Scientist: The target is a type II toxin-antitoxin system HicA family toxin from Bacteroidota: MFKYTANNLKKLETLLHEAGYIVRYEKGHFVSGYCVLEQKRVIVVNKYFEAESRINSLLEIMNQLPINEEELSEASRTFLAHNHLQTVKA

The starting antibody Fv, numbered sequentially along each chain (H: heavy, L: light, target residues unprefixed), is: VH: EVQLVQSGAEVKKPGESLKISCKGSGYTSINYLIGWVRQMPGKGLEWMGLIASGSGEIEYSPSFQGQVTISADKSITTAYLQWSSLKASDTAMYYCARTDLDSNKGVDSWGQGTLVTVSS VL: DIVMTQTPLSSPVTLGQPASISCRSSQSLLFVDGSNLLSWLQQRPGQPPRLLIYEGSKRFSGVPDRFSGSGAGTDFTLKISRVEAEDVGVYYCMQTLQDPVTFGGGTKVEIK

In silico complex, binder last:
């Protein structure tokens, strides 16, 4: 079972970084979420969110973004497998 | 339906303390911001600051930092705006306003306002 | 802070005629998802502000279709196609891209 912890948030951030995405935290009055721009792979998460909501935002993004698992570290691939997380193939 | 209900009008003297409230109801989202807005008589709108749901993080506009205190109850359904020592220049209408961070509409709800009159 | 400049200061208009309000920001209001984080508020006499338009051009629930927003980046316009008596009030643009939230100075719409 996936646990909504600060440690798992960091692992998701690391995984997305390895996949070529920039994760930024910004304060503002906008929907917490993501964008995928073909030439800039920037994910913006609303900084007012706590860890659980940040994790949910990143997990929703992972379901919609191409991620090449061959480019991930062994630790990140293990993280995906251990938590039964799925990605969209690139 | 989202509603923001503010505490009633206040007539105060300079130097007195004051705490006004904004109680929200009808929320369908757990991720929201409650902001405070000042409108001086005959003037426009000025953002004072906000408190974020969940974390309770507080952000002040620079011109209001140190001038007021924003707070909330534990559930962040009632937000407060507080002065330790009122000045005549604090005479204004004060609105609370809400941002739903799970919707794309920005600041979408406003309280009815609390008129604060500070006179010697 | 993002500075919001609103013109005109006052817009007296004949009943049934159009009104147009301009808002200019000191920097782009374009968010990474392609939306412009610019809202328009209406404040009728003696009432709190209410949301009319969000994301530059989208009407909030219950707002009549005579209100429309357009523009992008740093230049935005609110139009009222046929002004009615109930449209008297002060209109504000508001940016929500970054804190602190900032407002335009307001435009008073009144029937002449």
């Amino acid at each position: 079972m996936f646990k909504y912890t600060a440690n798992n948030l960091k692992k998701l951030e690391t995984l997305l970084h390895e996949a070529g995405y920039i994760v930024r935290y910004e304060k503002g009055h906008f929907v917490s979420g993501y964008c995928v721009l073909e030439q800039k792979r920037v994910i913006v998460v609303n900084k007012y969110f706590e860890a659980e909501s940040r994790i949910n935002s990143l997990l929703e993004i992972m379901n919609q973004l191409p991620i090449n698992e061959e480019e991930l570290s062994e630790a990140s691939r293990t993280f995906l497998a251990h938590n039964h997380l799925q990605t969209v193939k690139a | 339906e989202v509603q923001l209900v503010q505490s009633g009008a206040e007539v105060k003297k300079p130097g007195e303390s004051l705490k006004i409230s904004c109680k929200g109801s009808g929320y369908t989202s757990i991720n929201y911001l409650i902001g405070w807005v000042r409108q001086m008589p005959g003037k426009g709108l000025e953002w004072m600051g906000l408190i974020a749901s969940g974390s309770g993080e507080i952000e002040y506009s620079p011109s209001f930092q140190g001038q007021v205190t924003i707070s909330a109850d534990k559930s962040i359904t009632t937000a407060y705006l507080q002065w330790s020592s009122l000045k005549a220049s604090d005479t204004a209408m004060y609105y609370c306003a809400r941002t739903d961070l799970d919707s794309n509409k920005g600041v979408d709800s406003w309280g009815q306002g609390t008129l604060v009159t500070v006179s010697s | 802070d993002i500075v919001m400049t609103q013109t005109p200061l006052s817009s007296p208009v004949t009943l049934g005629q159009p009104a147009s309000i301009s808002c200019r920001s000191s920097q782009s209001l374009l968010f990474v998802d392609g939306s412009n984080l610019l809202s328009w508020l209406q404040q009728r006499p003696g009432q709190p502000p209410r949301l009319l338009i969000y994301e530059g051009s989208k009407r909030f629930s219950g707002v009549p279709d005579r209100f429309s927003g357009s523009g992008a980046g740093t230049d935005f316009t609110l139009k009222i196609s046929r002004v009615e008596a109930e449209d008297v009030g002060v209109y504000y643009c508001m940016q929500t891209l970054q804190d602190p939230v900032t407002f335009g100075g307001g435009t008073k719409v009144e029937i002449k």

Colleague: All the structures and binding outcomes here are computed predictions, not measurements.

Scientist: Should H:A52V/H:L101D go into affinity maturation?

Colleague: No, it is predicted to undermine binding severely. In the parent, the best design so far, H:A52 rests against Y48, and H:L101 in CDR-H3 against H29, N46 and F49. The variant cannot be placed reliably. Burying a charge or crowding Y48 could be responsible.

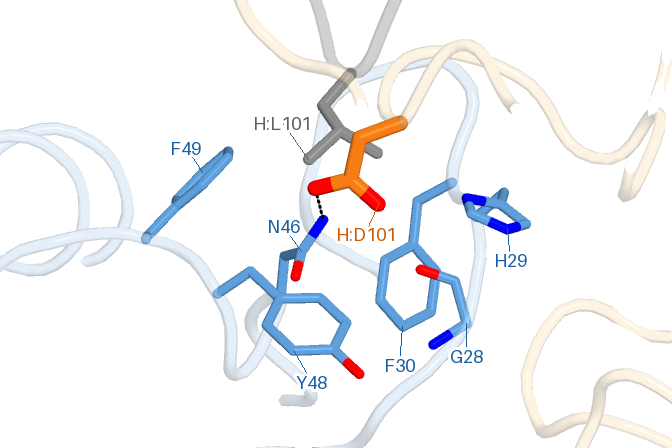
H:L101D is shown with target H29, N46 and F49, the old side chain gray, the new one orange and target residues blue. Here and below, any dashes link polar atoms that lie close in one sampled model; a bond that most other predictions lack is treated as absent in the text.

Scientist: Where does L:F31E/L:V32A stand relative to the parent?

Colleague: Far behind in predicted binding. These CDR-L1 residues originally cover a hydrophobic patch, L:F31 meeting F30 and V44, and L:V32 meeting C35 and V44. No dependable pose emerges afterward; a carboxylate and a lone methyl probably cover that patch poorly.

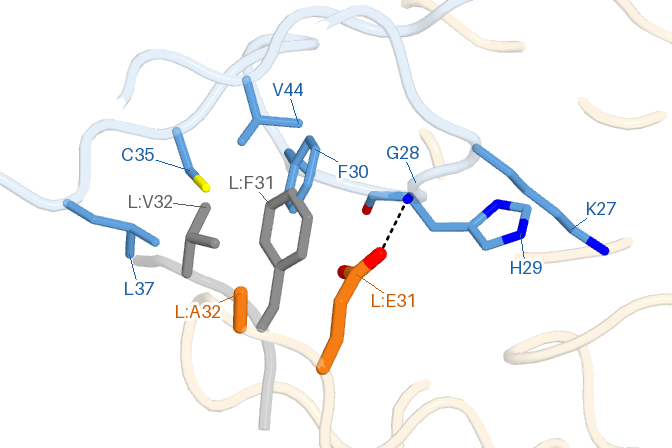
L:F31E/L:V32A is shown with target F30, C35 and V44.

Scientist: True or false: H:L33I/H:E59A strengthens binding.

Colleague: False; modelled binding gets weaker. H:I33 keeps the leucine's contacts with H29 and Y48, but H:A59 in CDR-H2 gives up a salt bridge to K27 and only grazes Y48. The lost charge pair is the likelier cause, though neither change is isolated.

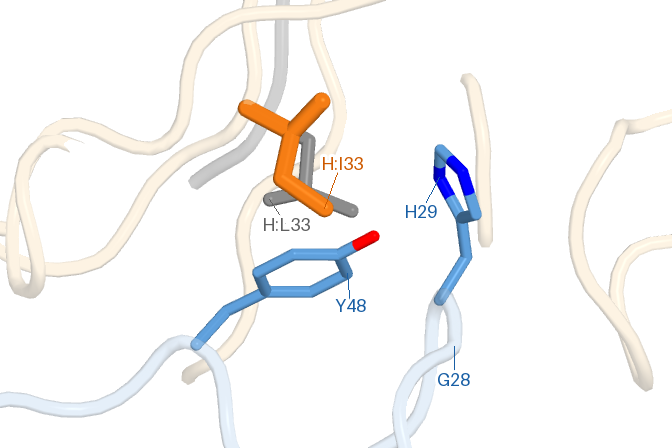
H:L33I is shown with target H29 and Y48.

Scientist: I'm curious whether H:S55N/H:S103T/L:L97M holds the target more firmly.

Colleague: No, about as firmly in the prediction, so the parent stays. H:N55 trades the serine's E50 contacts for packing against Y48 and hydrogen bonds to the K47 and Y48 backbones, apparently an even exchange. H:T103 still just brushes V31, and L:M97 remains at the fringe of K27, G28 and F30.

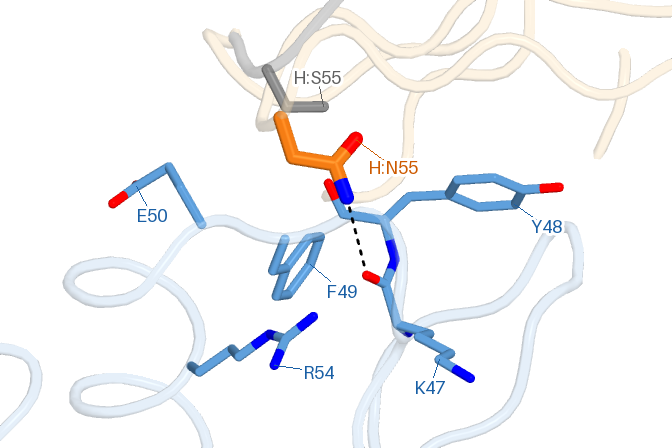
H:S55N is shown with target K47, Y48 and E50.

Scientist: So if I introduce H:L33A/H:S55T/L:F31H/L:D99E, does binding go down?

Colleague: No, it is predicted to hold steady, and the changes are not kept. H:A33 lets go of H29 and Y48, while H:T55 stays against E50 without the backbone hydrogen bond. L:H31 loses V44 but keeps a ring against F30 and hydrogen-bonds to the V31 backbone. L:E99 retains its bond to H29 and swaps Y48 for K27. Gains and losses may cancel.

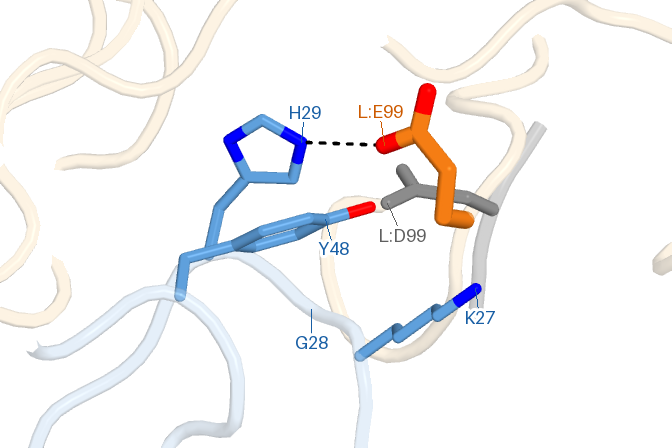
L:D99E is shown with target K27, H29 and Y48.

Scientist: Does the H:L50K/H:D102E variant lose affinity?

Colleague: Yes, predicted affinity falls sharply, and no trustworthy pose remains. In the parent, H:L50 lies against Y48, whereas H:D102 hardly reaches V31 and F49. That suggests the greater harm comes from replacing a hydrophobic partner of Y48 with a charge.

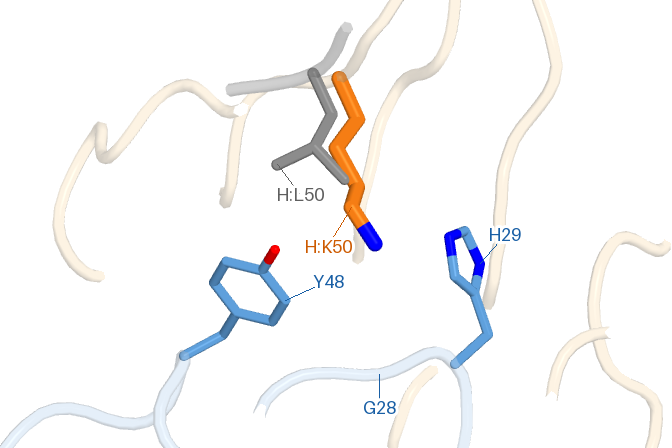
H:L50K is shown with target H29 and Y48.

Scientist: Should H:I30K/H:Y32F/H:T99S go into the maturation round?

Colleague: Yes, it is expected to boost binding and becomes the parent. In CDR-H1, H:K30 newly skims E52 and S53, while H:F32, like the tyrosine, has no stable contact. The smaller H:S99 preserves both packing and a hydrogen bond with H29. Elsewhere, H:N104 gains F30 and a bond to the V31 backbone, and L:D99 pairs backbones with K27, although H:S55 loses its packing on E50 and H:L101 its packing on N46. The loops may settle better, but no single change can take the credit.

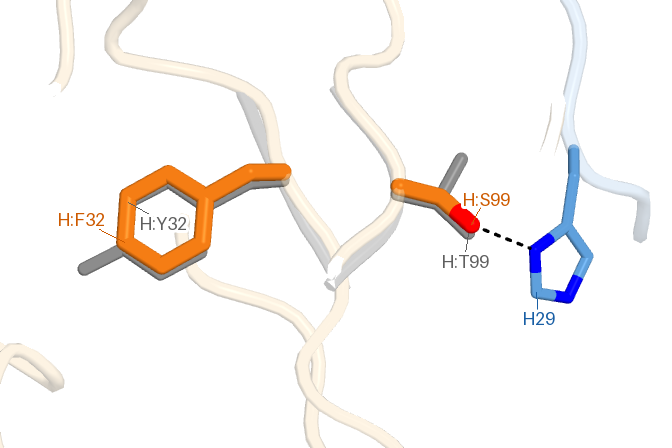
H:Y32F/H:T99S is shown with target H29.

Scientist: Where does H:S103Y/H:N104Y/L:F31S stand against this new parent?

Colleague: Far behind, by prediction. H:S103 and H:N104 both hydrogen-bond to the V31 backbone; the tyrosines lose those bonds, and H:Y104 moves from F30 to H29. L:S31 loses V44 and scarcely reaches F30. The pose shifts, taking H:L33 and H:W47 off H29 and breaking the bridge from H:E57 to K27. Added bulk in CDR-H3 and the missing ring could both contribute.

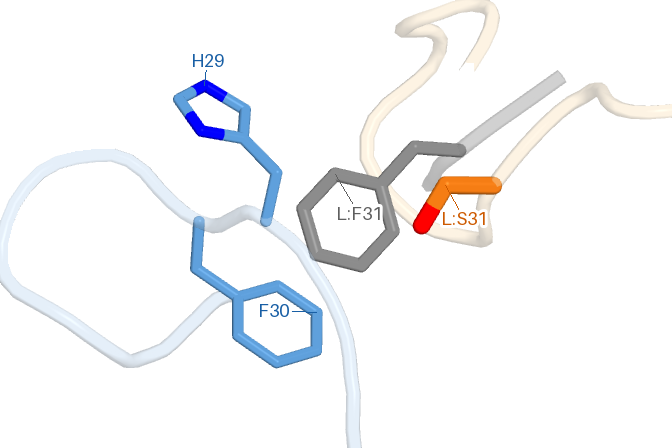
L:F31S is shown with target H29 and F30, the old binder laid onto the new pose.

Scientist: True or false: H:N31L/L:F31V strengthens binding.

Colleague: False; computed binding weakens. H:L31 still meets F49 but cannot make the asparagine's hydrogen bond to S53. L:V31 leaves F30 and only brushes C35 and V44, suggesting that a small hydrophobic side chain lacks the reach of a ring.

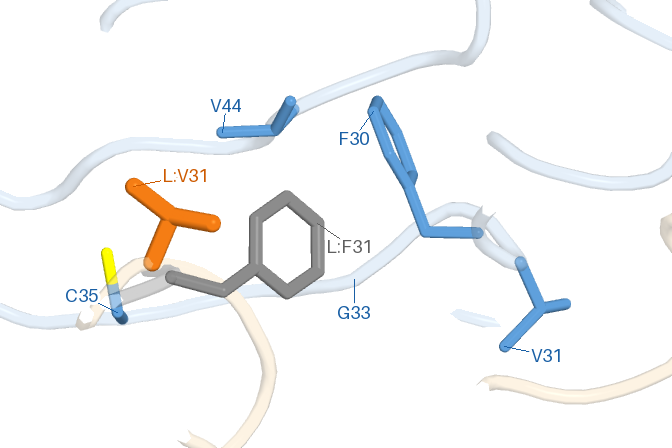
L:F31V is shown with target F30, C35 and V44.

Scientist: I wonder whether H:E57F/H:S99H/L:Q98E leaves the target more firmly bound.

Colleague: No, much less firmly in the model. H:F57 keeps Y48 but forfeits the K27 salt bridge, and H:H99 touches H29 without the serine's hydrogen bond. L:E98 remains marginal beside K27. The binder shifts, H:E59 also loses its bridge to K27, and H:L33 and H:W47 leave H29. Lost charge pairing and crowding around H29 are plausible causes.

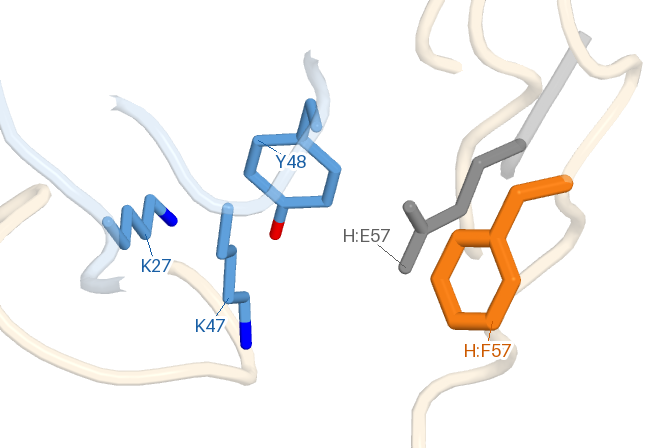
H:E57F is shown with target K27 and Y48.

Scientist: If I introduce H:K30P/L:D99E, does binding go down?

Colleague: Yes, predicted binding drops. Proline removes the lysine's faint contact with E52 and S53. L:E99 in CDR-L3 still hydrogen-bonds to H29 and Y48, but now lies against K27 without the backbone bond. H:N104 also loses F30, and L:V32 loses Y34. Since L:D99E was tolerated in another combination, proline may be the problem, though that is uncertain.

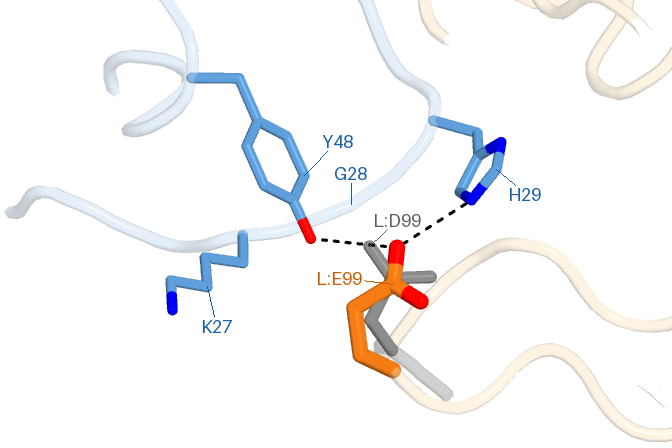
L:D99E is shown with target K27, G28, H29 and Y48.

Scientist: Does the H:S55T/H:S103T variant lose affinity?

Colleague: No, it gains predicted affinity and becomes the parent. H:T55 settles against E50, where serine only grazed Y48, and H:K30 gains a salt bridge to E50. H:T103 loses the backbone bond to V31, so the improvement plausibly arises around E50. Each change also appeared in a neutral variant, so context seems to matter.

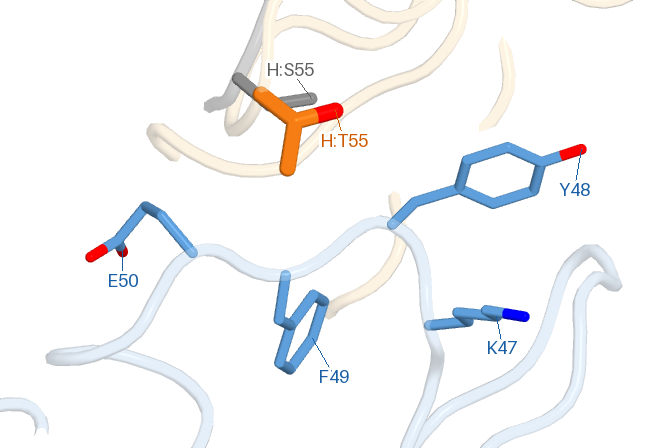
H:S55T is shown with target Y48 and E50.

Scientist: Should H:D100N/H:N104L go into affinity maturation?

Colleague: No, it is expected to weaken binding greatly. Neither H:D100 nor its replacement holds the target steadily. H:L104 loses the F30 contact and the hydrogen bond to the V31 backbone, which a leucine side chain cannot supply. H:K105 and H:G106 pick up F30 and H29 respectively, while L:D99 loses its backbone bond to K27. CDR-H3 may be rearranging unfavorably.

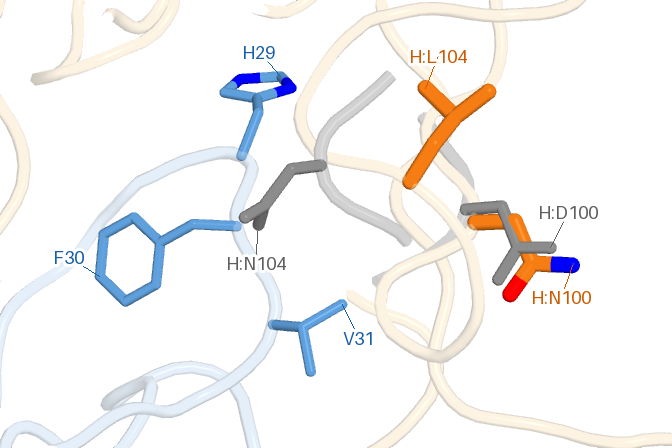
H:D100N/H:N104L is shown with target H29, F30 and V31.

Scientist: Where does H:G54R/H:D108E/L:D33N/L:V101P stand relative to the parent?

Colleague: Behind it in modelled binding. Where glycine made little contact, H:R54 forms salt bridges with E50 and E52, but H:K30 loses those same partners, so the arginine seems merely to replace it. H:E108 stays off the target, L:N33 still skims Y34, and L:P101 keeps the valine's H29 contact. The contacts do not clearly explain the decline.

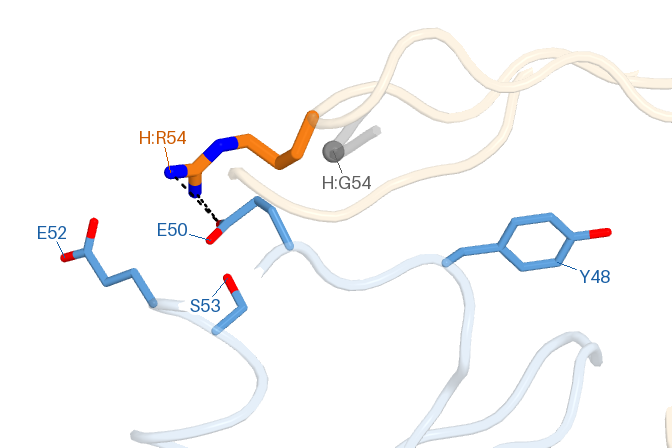
H:G54R is shown with target E50 and E52.

Scientist: True or false: H:L33A/H:D102Y/H:K105M/L:G56A strengthens binding.

Colleague: True, predicted binding improves, and these changes are kept. H:Y102 lies against F49, whereas aspartate only brushed V31. H:A33 gives up Y48 and most contact with H29, while H:M105 and L:A56, like their predecessors, have no stable target contact. H:T103 gains a backbone bond to V31, and H:N104 loses F30. The aromatic pairing is an attractive explanation, but no variant isolates it.

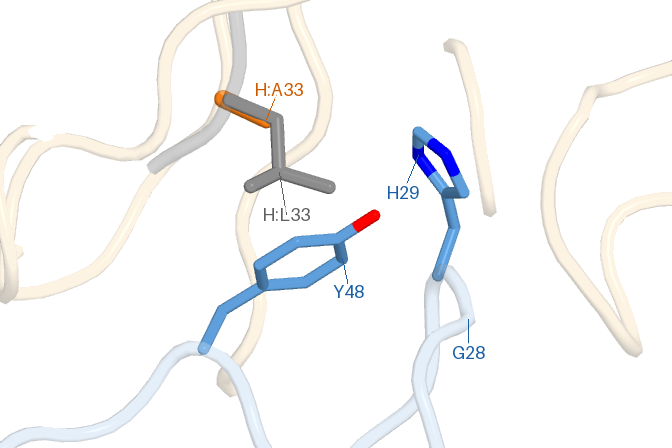
H:L33A is shown with target H29 and Y48.

Scientist: Which design is best overall?

Colleague: That variant, carrying H:I30K/H:Y32F/H:L33A/H:S55T/H:T99S/H:D102Y/H:S103T/H:K105M/L:G56A. It is predicted to bind far better than the start, with a confidently modelled interface: VH: EVQLVQSGAEVKKPGESLKISCKGSGYTSKNFAIGWVRQMPGKGLEWMGLIASGTGEIEYSPSFQGQVTISADKSITTAYLQWSSLKASDTAMYYCARSDLYTNMGVDSWGQGTLVTVSS VL: DIVMTQTPLSSPVTLGQPASISCRSSQSLLFVDGSNLLSWLQQRPGQPPRLLIYEASKRFSGVPDRFSGSGAGTDFTLKISRVEAEDVGVYYCMQTLQDPVTFGGGTKVEIK

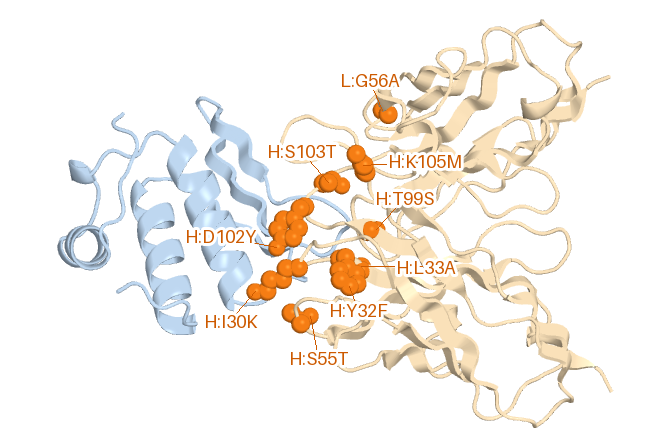
The whole final complex is shown with the target pale blue, the binder pale orange and side chains that differ from the start as orange spheres.

Scientist: What does this target want from a binder?

Colleague: The predictions favor enclosing H29 with H:W47, H:L101, L:T96 and L:V101, with hydrogen bonds from a small hydroxyl residue at H:99 and an acid at L:99. Y48 and F49 suit nonpolar partners at H:L50, H:A52 and H:L101, perhaps helped by aromatic H:Y102. The F30, C35 and V44 patch favors a ring at L:31 beside hydrophobic L:V32.

Around that core, they favor acidic H:E57 and H:E59 facing K27, basic H:K30 facing E50 and E52, and H:T55 against E50. The amides of H:N31 and H:N104 supply hydrogen bonds to S53 and the V31 backbone.

They disfavor charges at the hydrophobic contacts, bulk at H:99, removing the acids near K27, and replacing those amides with larger or nonpolar groups. Because every variant combines changes, each of these preferences remains an inference.